# Minibinder mutations against a cupin type-1 domain-containing protein

The target was a cupin type-1 domain-containing protein from Leotiomycetes.

Target sequence: MASATQLHLARKLVVSNLPLPANLASSSTAEPAVEVLEEHINPVSILDGQGARSSIFTHRAVPTSNAGSGKIELADVPGAGIVLPNGVNVYHFDMAPGYYCPIHRTTSTDYMTVLTGEVVLLTPGAAFDPATGTGEIVKTLCKPGDVVVQRGTLHGWVNSTPNWIRLQCVVLDTEPVTTNLEGSDAVHALPDVWDVKLA

Starting binder sequence: SAELEAKIREIVAGLLPFAEEVAADPSLSEAEKKARIMARLRETAASIPDPSLREVFEEFVEVQGRYPSPYDGLRQYINAAQGYI

In silico complex, binder last:
């Protein structure tokens, strides 16, 4: 039977301050015990088994809240396939051999770390027309340990290897993305882009 | 629950053509676009007969109101299931 991913199941360790014992409430230096809670990361299959996403942690806003202990409920974030407004979304993304993510933009800053395998990052090398999918595409090979800091750009991914790839994704909401018009102080808005046809 | 999430995706997919039309309307300001999309989302929530689904969808609507463009929130929601990263 096919699993959601062919990669190993990972765990997460959530480290929280426990309540301070009441008999220490007047101490200015007392510290609570710390909980280390082990949970399993559960891959969810997508795209008919071509990929899997595993939720790790969510924050509804920055600054984050570190209140509470025990099992912290992840925000059931409608729209958090990417990220909540003002928030952070942390997940694993696993890619089967031949996985392709088309050129797109989200209004986010993404820290994409390669944990397993090798992935190709796709970016425009010159002016690019998303309506027709035409323009130079630069391929950048990313290896285990490499970190891509995606700063609201058009980008895509491809797994051109015979092996599954795992990325850790830390996605932060960002201000509206702009760029300057060349030779000018004028700014040009760069909104979300979807459905770019592969040329 | 996975069942409720699937039902929310279905509802959102049905609303996306309306939201696209509003977002593309050059006669509307950004504030007017947001107001129209949010009004439709609240109206849709009010029409859900199942209380469990309605409560979850009302939370979804509140989240969309936090986006400068609720259309962007709806697109992100749908496209996340398509594997965009």

All structures and effects described here came from structure prediction, not measurement, and real binding may differ.

## Tyr84→Phe

Tyr84→Phe made predicted binding no different. In the binder's C-terminal loop, Tyr84 lay against target Pro102, His104 and Trp194 and hydrogen-bonded to the backbone of target Asp195. Phenylalanine lost that bond but kept the ring contacts and added target Cys101, suggesting that the hydroxyl was dispensable. The starting design remained the parent sequence.

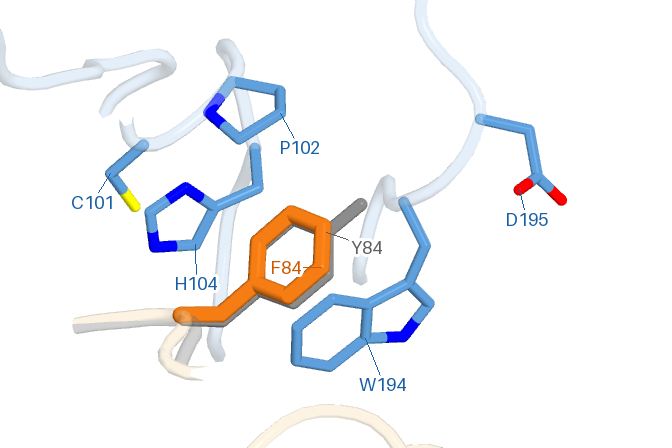
Tyr84→Phe, with the old side chain gray, the new one orange, and target Cys101, Pro102, His104, Trp194 and Asp195 blue. Only one of the repeated predictions is pictured each time, with dashes for its possible hydrogen bonds; some don't hold up in repeat predictions, and the text doesn't count them.

## Tyr67→Gln/Tyr77→Glu

On this prediction, Tyr67→Gln/Tyr77→Glu would leave binding about the same. Binder Gln67 still touched target Pro85 but lost tyrosine's hydrogen bond to the target Val83 backbone. Binder Glu77 exchanged packing against target Pro78 and Gly79 for a hydrogen bond to the Gly79 backbone. New contacts elsewhere, including a salt bridge from binder Glu59 to target Arg60, may have offset the losses. Neither mutation was kept.

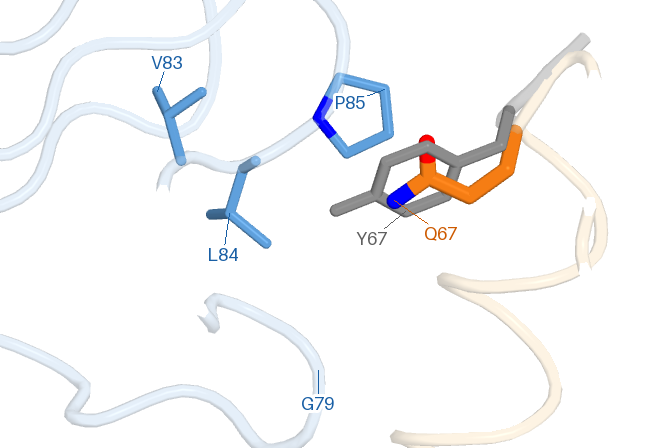
Tyr67→Gln beside target Gly79, Val83, Leu84 and Pro85.

## Asp72→His

Predicted binding under Asp72→His was impaired. Asp72, in the binder's fourth helix, sat near the like-charged target Asp192, and histidine replaced that pairing with a hydrogen bond. However, binder Gln76 lost its contacts with target Asp192 and Trp194, and binder Ile85 lost a backbone hydrogen bond to target Trp157. These losses may have outweighed the local relief, and the mutant was dropped.

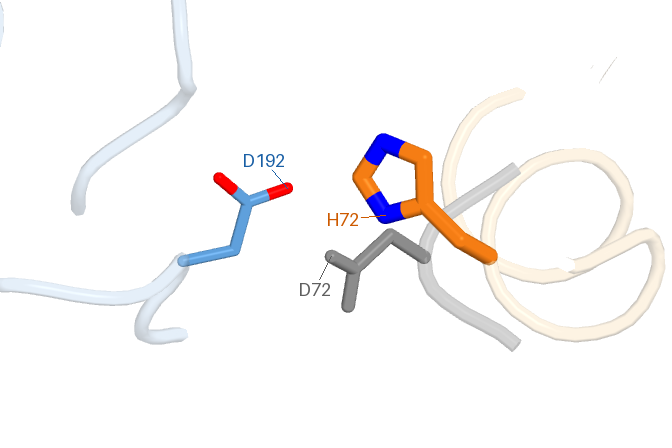
Asp72→His beside target Asp192.

## Gln76→Ile/Ala80→Tyr

The Gln76→Ile/Ala80→Tyr change seemed to hurt predicted binding badly. In the binder's fourth helix, Gln76 had touched target Ile82 and Trp194 and hydrogen-bonded to Asp192, while binder Ala80 had rested against target Gly81. The mutant could not be placed reliably and was discarded. A lost polar contact or crowding by the new ring could have been responsible.

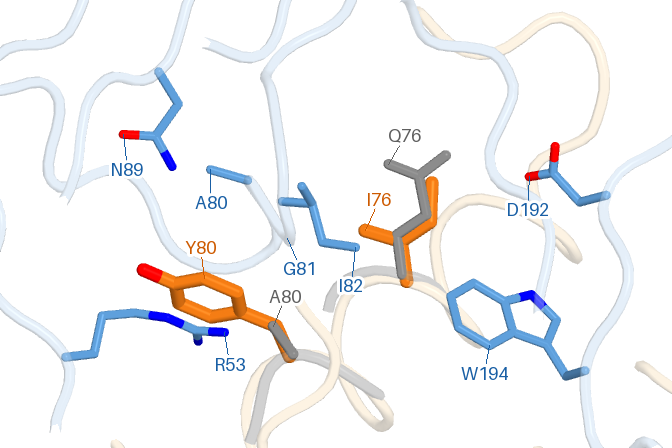
Gln76→Ile/Ala80→Tyr among target Arg53, Gly81, Ile82, Asp192 and Trp194.

## Tyr84→Leu

Tyr84→Leu made predicted binding weaker and was not kept. The binder's placement became uncertain, so the former contacts with target Pro102, His104 and Trp194 could not be followed. Since phenylalanine had been tolerated, this site probably needed a flat aromatic ring, which an aliphatic side chain could not mimic.

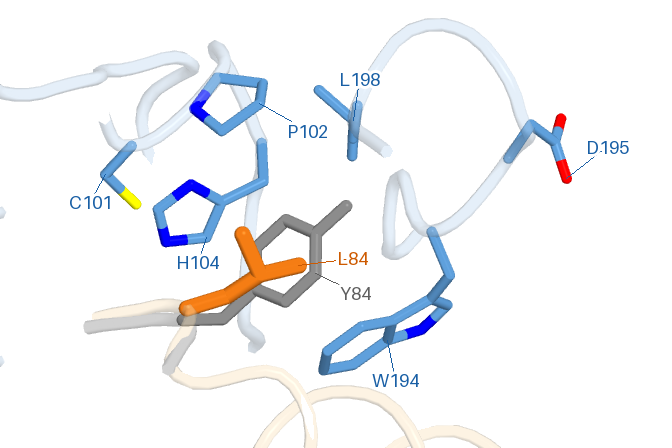
Tyr84→Leu near target Pro102, His104, Trp194 and Asp195.

## Gln76→Val/Ala80→Arg

On this prediction, Gln76→Val/Ala80→Arg would make binding much weaker. No dependable complex emerged, and the parent sequence stood. Valine suits helices poorly and could not reproduce glutamine's hydrogen bond to target Asp192. Arginine may also have brought bulk and positive charge too close to target Arg53, which had bonded to the backbone of binder Ala80.

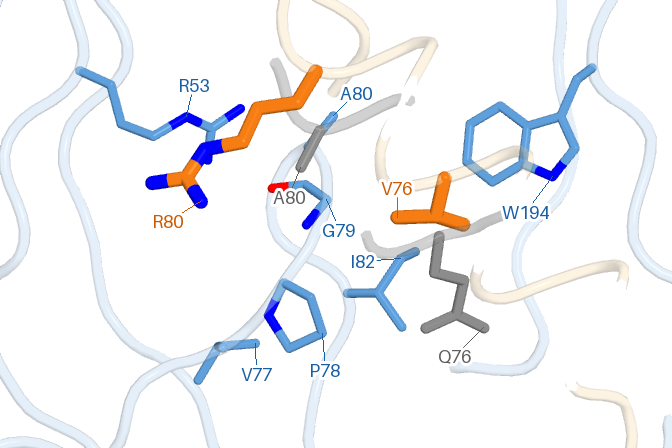
Gln76→Val/Ala80→Arg with target Arg53, Pro78, Gly79, Ile82 and Trp194.

## Glu5→Ser

Computed binding under Glu5→Ser was preserved. Glu5, in the binder's first helix, lay near target Asp76, whereas serine made no lasting contact with the target. Removing the like-charge pairing brought no clear benefit, so any repulsion there was probably minor. The parent sequence kept Glu5.

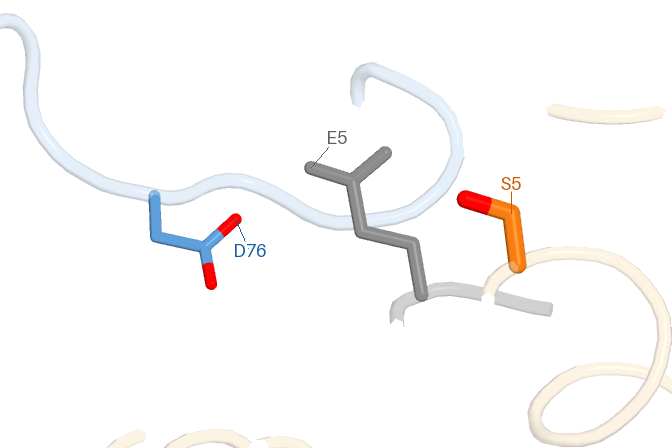
Glu5→Ser and target Asp76.

## Gly73→Leu/Tyr77→Gln

The Gly73→Leu/Tyr77→Gln change appeared to hurt modelled binding severely. In the binder's fourth helix, Gly73 had only grazed target Gly79, and binder Tyr77 had covered target Pro78 and Gly79. Leucine may have lacked room beside this target loop, but the mutant's position was too uncertain to check, and the loss of the ring could have contributed. Both mutations were dropped.

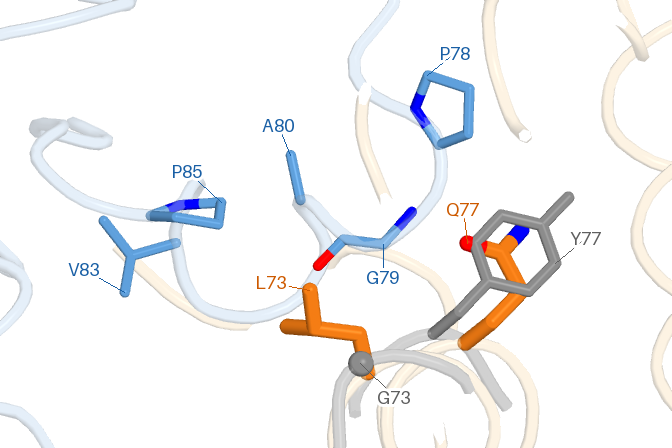
Gly73→Leu/Tyr77→Gln laid onto the parent's pose, near target Pro78, Gly79, Ala80, Val83 and Pro85.

## Tyr67→Leu/Gln76→Leu

Tyr67→Leu/Gln76→Leu weakened predicted binding. Binder Tyr67 had hydrogen-bonded to the target Val83 backbone, and binder Gln76 to target Asp192. Leucine side chains could supply neither bond, a plausible cost, although the mutant gave no trustworthy arrangement to inspect. The parent sequence was unchanged.

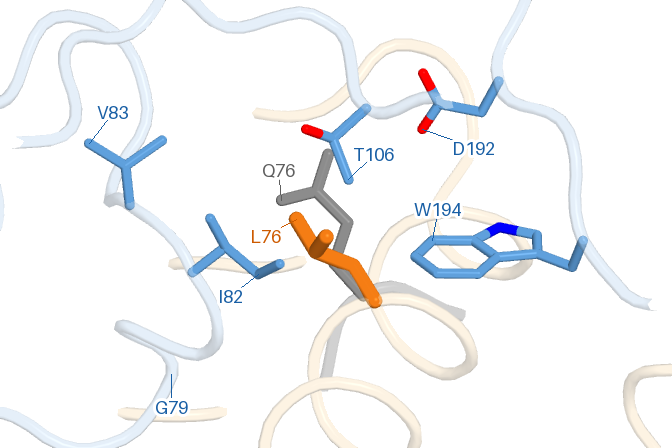
Gln76→Leu among target Ile82, Val83, Thr106, Asp192 and Trp194.

## Val63→Trp/Gln76→Tyr

On this prediction, Val63→Trp/Gln76→Tyr would make binding stronger. Val63, in the binder's third helix, had scarcely reached target Leu84, while tryptophan lay against target Arg60, Val77 and Leu84. Binder Tyr76 retained glutamine's contacts with target Ile82, Trp194 and Asp192, and added packing with Thr106 and a hydrogen bond to the Thr107 backbone.

A ring with a polar tip plausibly suited this partly hydrophobic, partly polar patch, though neither mutation was tested alone. The double mutant became the parent sequence.

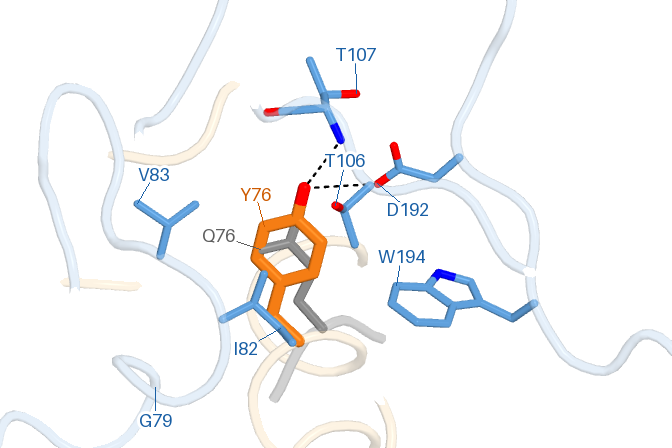
Gln76→Tyr among target Ile82, Thr106, Thr107, Asp192 and Trp194.

## Trp63→Val/Ala80→Gln

Predicted binding under Trp63→Val/Ala80→Gln was improved. The restored binder Val63 gave up tryptophan's contacts and touched target Gly79. Where alanine had simply rested on target Gly81, binder Gln80 also hydrogen-bonded to its backbone and lay along target Arg53. Binder Gln64 and Arg66 gained bonds to the backbones of target Gly79 and Arg60, respectively.

The two effects could not be separated, but Trp63 was evidently dispensable. The new parent sequence carried Tyr76 and Gln80.

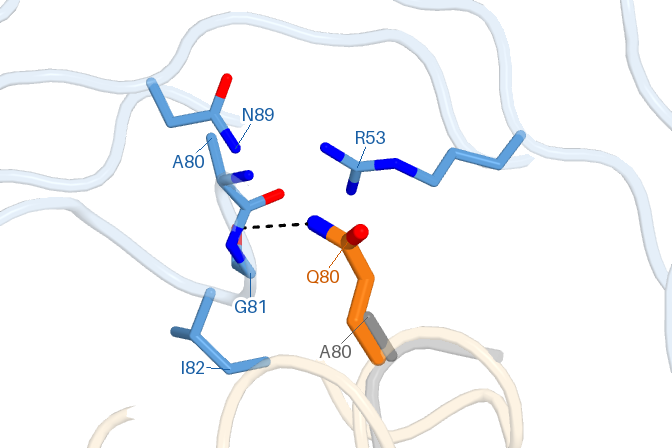
Ala80→Gln beside target Arg53, Gly81, Ile82 and Asn89.

## Gln80→Trp

The Gln80→Trp change seemed to hurt predicted binding greatly. Tryptophan kept contact with target Arg53 and Gly81 and reached Ile82 and Tyr91, but lost the hydrogen bond to the Gly81 backbone. Alanine had managed without that bond, so excess bulk was probably part of the problem, consistent with the earlier tyrosine and arginine mutants here. Binder Gln80 stayed.

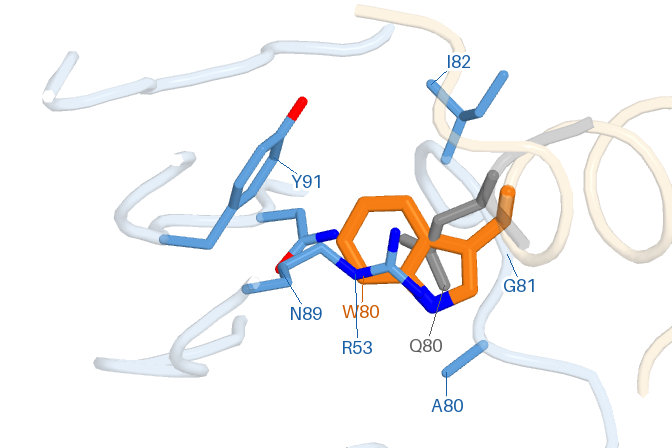
Gln80→Trp beside target Arg53, Gly81, Ile82 and Tyr91.

## Gln64→Ala/Arg66→Pro

Gln64→Ala/Arg66→Pro made computed binding far weaker. Binder Gln64 had bonded to the backbone of target Gly79, and binder Arg66 to those of target Arg60 and Pro85. The mutations removed both polar side chains, and proline may have distorted the end of the third helix. With the mutant's placement unresolved, the cause stayed open, and the pair was rejected.

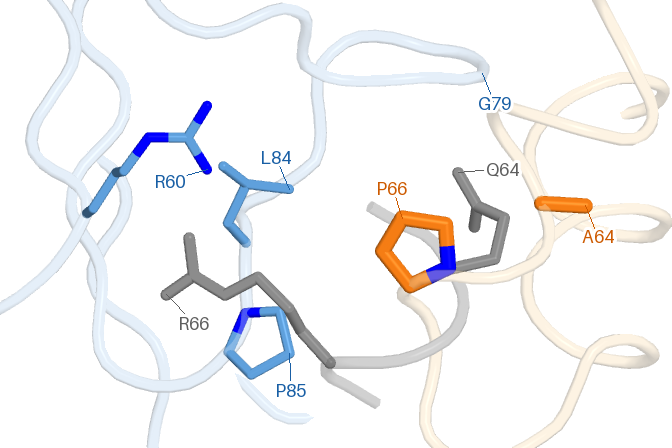
Gln64→Ala/Arg66→Pro near target Arg60, Gly79, Leu84 and Pro85.

## Tyr67→Gln/Arg75→Lys

On this prediction, Tyr67→Gln/Arg75→Lys would weaken binding sharply. Binder Tyr67 had contacted target Val83 and Pro85, while binder Arg75 had leaned on target Trp194 and formed a salt bridge with Asp195. Lysine kept the charge but lacked arginine's flat guanidinium group, which may have mattered. However, no reliable pose was found, and Gln67 had been tolerated only in a different background. Neither mutation was carried forward.

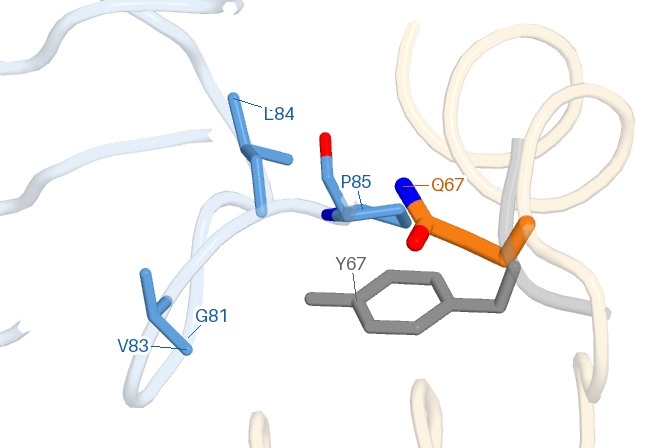
Tyr67→Gln laid onto the parent's pose, near target Gly81, Val83, Leu84 and Pro85.

## Tyr76→Arg/Ile85→Asn

Modelled binding under Tyr76→Arg/Ile85→Asn was severely impaired. The binder's terminal Ile85 had filled a pocket formed by target Tyr91, Phe93, Met95, Met112 and Trp157. Asparagine hydrogen-bonded to target Tyr91 but lost that hydrophobic packing. Binder Arg76 formed a salt bridge with target Asp192 while giving up tyrosine's contacts with target Gly81, Val83 and Thr106. The new polar contacts apparently could not compensate, and the mutant was discarded.

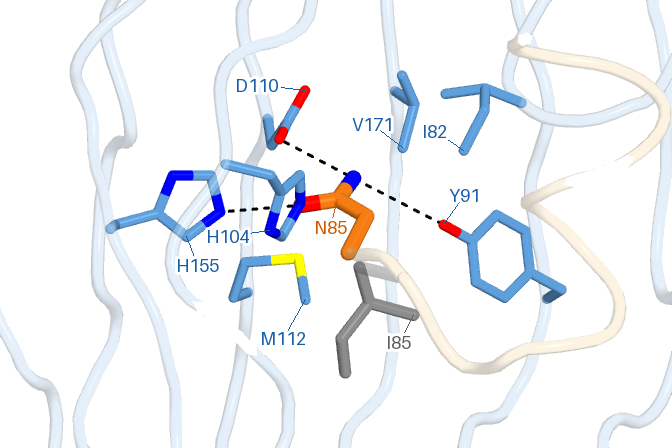
Ile85→Asn among target Tyr91, His104, Met112 and His155.

## Arg75→Gln/Tyr76→Arg

The Arg75→Gln/Tyr76→Arg change seemed to hurt predicted binding. Binder Gln75 stayed against target Trp194 but lost the salt bridge to Asp195. Binder Arg76 paired with target Asp173 and Asp192, yet lost tyrosine's contacts with target Val83, Thr106 and Thr107. Moving the positive charge one position along apparently cost more than it returned, so the parent sequence stood.

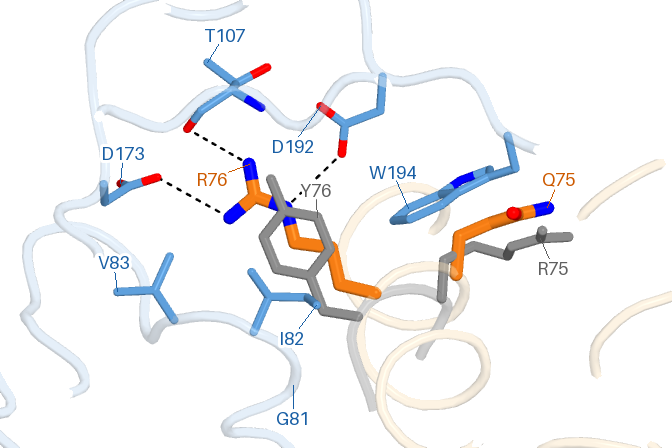
Arg75→Gln/Tyr76→Arg among target Ile82, Thr107, Asp173, Asp192 and Trp194.

## Ile85→Asn

Ile85→Asn alone made predicted binding weaker and was dropped. The residue's backbone still bonded to target His104, His155 and Trp157, and its amide bonded to target Tyr91 and Tyr99. Of the pocket packing, only that with target Phe93 survived, pointing to a preference for a hydrophobic side chain. The larger loss with Tyr76→Arg/Ile85→Asn suggested that binder Arg76 had carried its own cost.

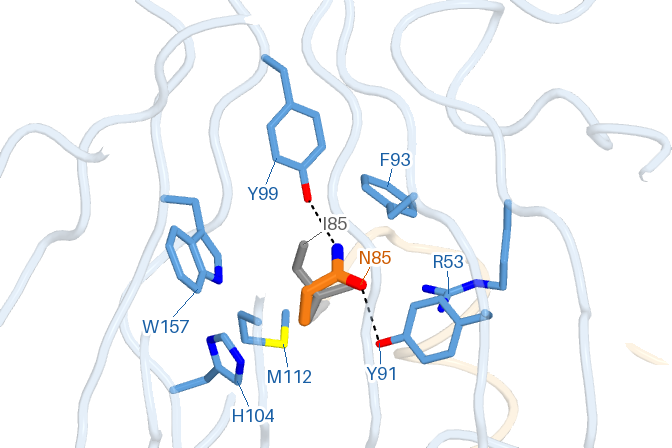
Ile85→Asn among target Tyr91, Phe93, Tyr99, His104, Met112 and Trp157.

## Asp72→Arg

On this prediction, Asp72→Arg would make binding stronger. Arginine turned the like-charge pairing with target Asp192 into a salt bridge, and both touched and hydrogen-bonded to target Thr107. Binder Tyr76 and Tyr84 lost their bonds to target Asp192 and Asp195, respectively, apparently a smaller cost. Arginine's reach and full positive charge probably distinguished it from the shorter, mostly neutral histidine. This mutant became the parent sequence.

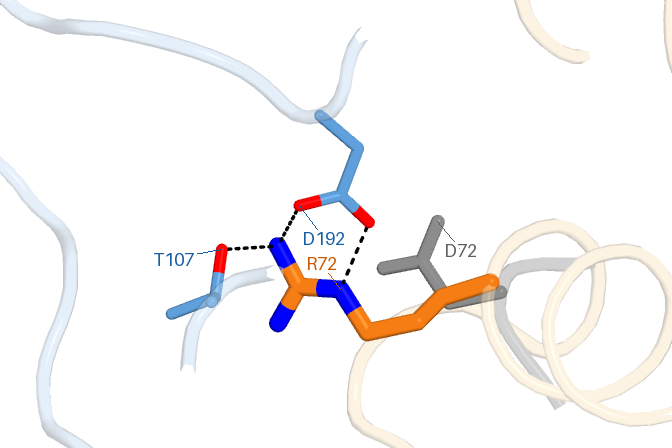
Asp72→Arg beside target Thr107 and Asp192.

## What the predictions favored

The best design carried Asp72→Arg/Gln76→Tyr/Ala80→Gln, all in the fourth helix, and its predicted binding was far better than that of the starting design.

Final binder sequence: SAELEAKIREIVAGLLPFAEEVAADPSLSEAEKKARIMARLRETAASIPDPSLREVFEEFVEVQGRYPSPYRGLRYYINQAQGYI

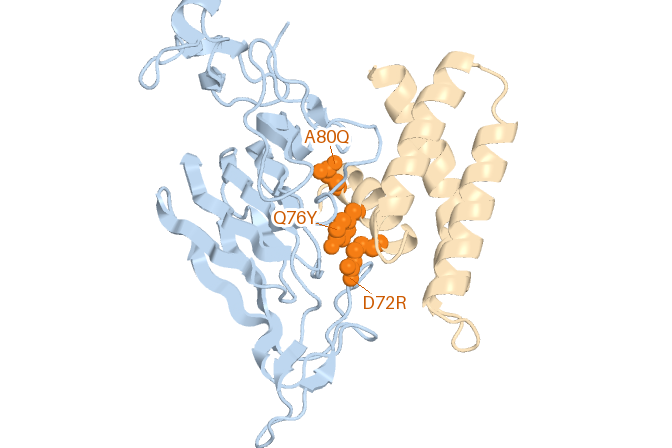
The final complex, with the target pale blue, the binder pale orange and the side chains that differ from the start shown as orange spheres.

The predictions favored an interface carried by the binder's fourth helix and C-terminal tail. In the tail, they preferred hydrophobic Ile85 in the target's pocket of aromatic residues and methionines, and an aromatic ring at binder position 84 against target Pro102, His104 and Trp194.

Along the helix, the favored design paired binder Arg72 and Arg75 with target Asp192 and Asp195. Binder Tyr76 combined broad packing with a bond to the target Thr107 backbone, and binder Gln80 offered a slim polar side chain to target Gly81, though each arrived alongside another mutation. Binder Gln64, Arg66 and Tyr67 added hydrogen bonds to the backbone of the target's loops.

The predictions disfavored histidine at binder position 72, tryptophan at 80, leucine at 84 and asparagine at 85. Paired mutations argued more tentatively against aliphatic residues or arginine at 76, bulk at 73, proline at 66 and replacing Arg75. Extra contacts did not ensure better predicted binding when the side chain's size or polarity fitted the site poorly.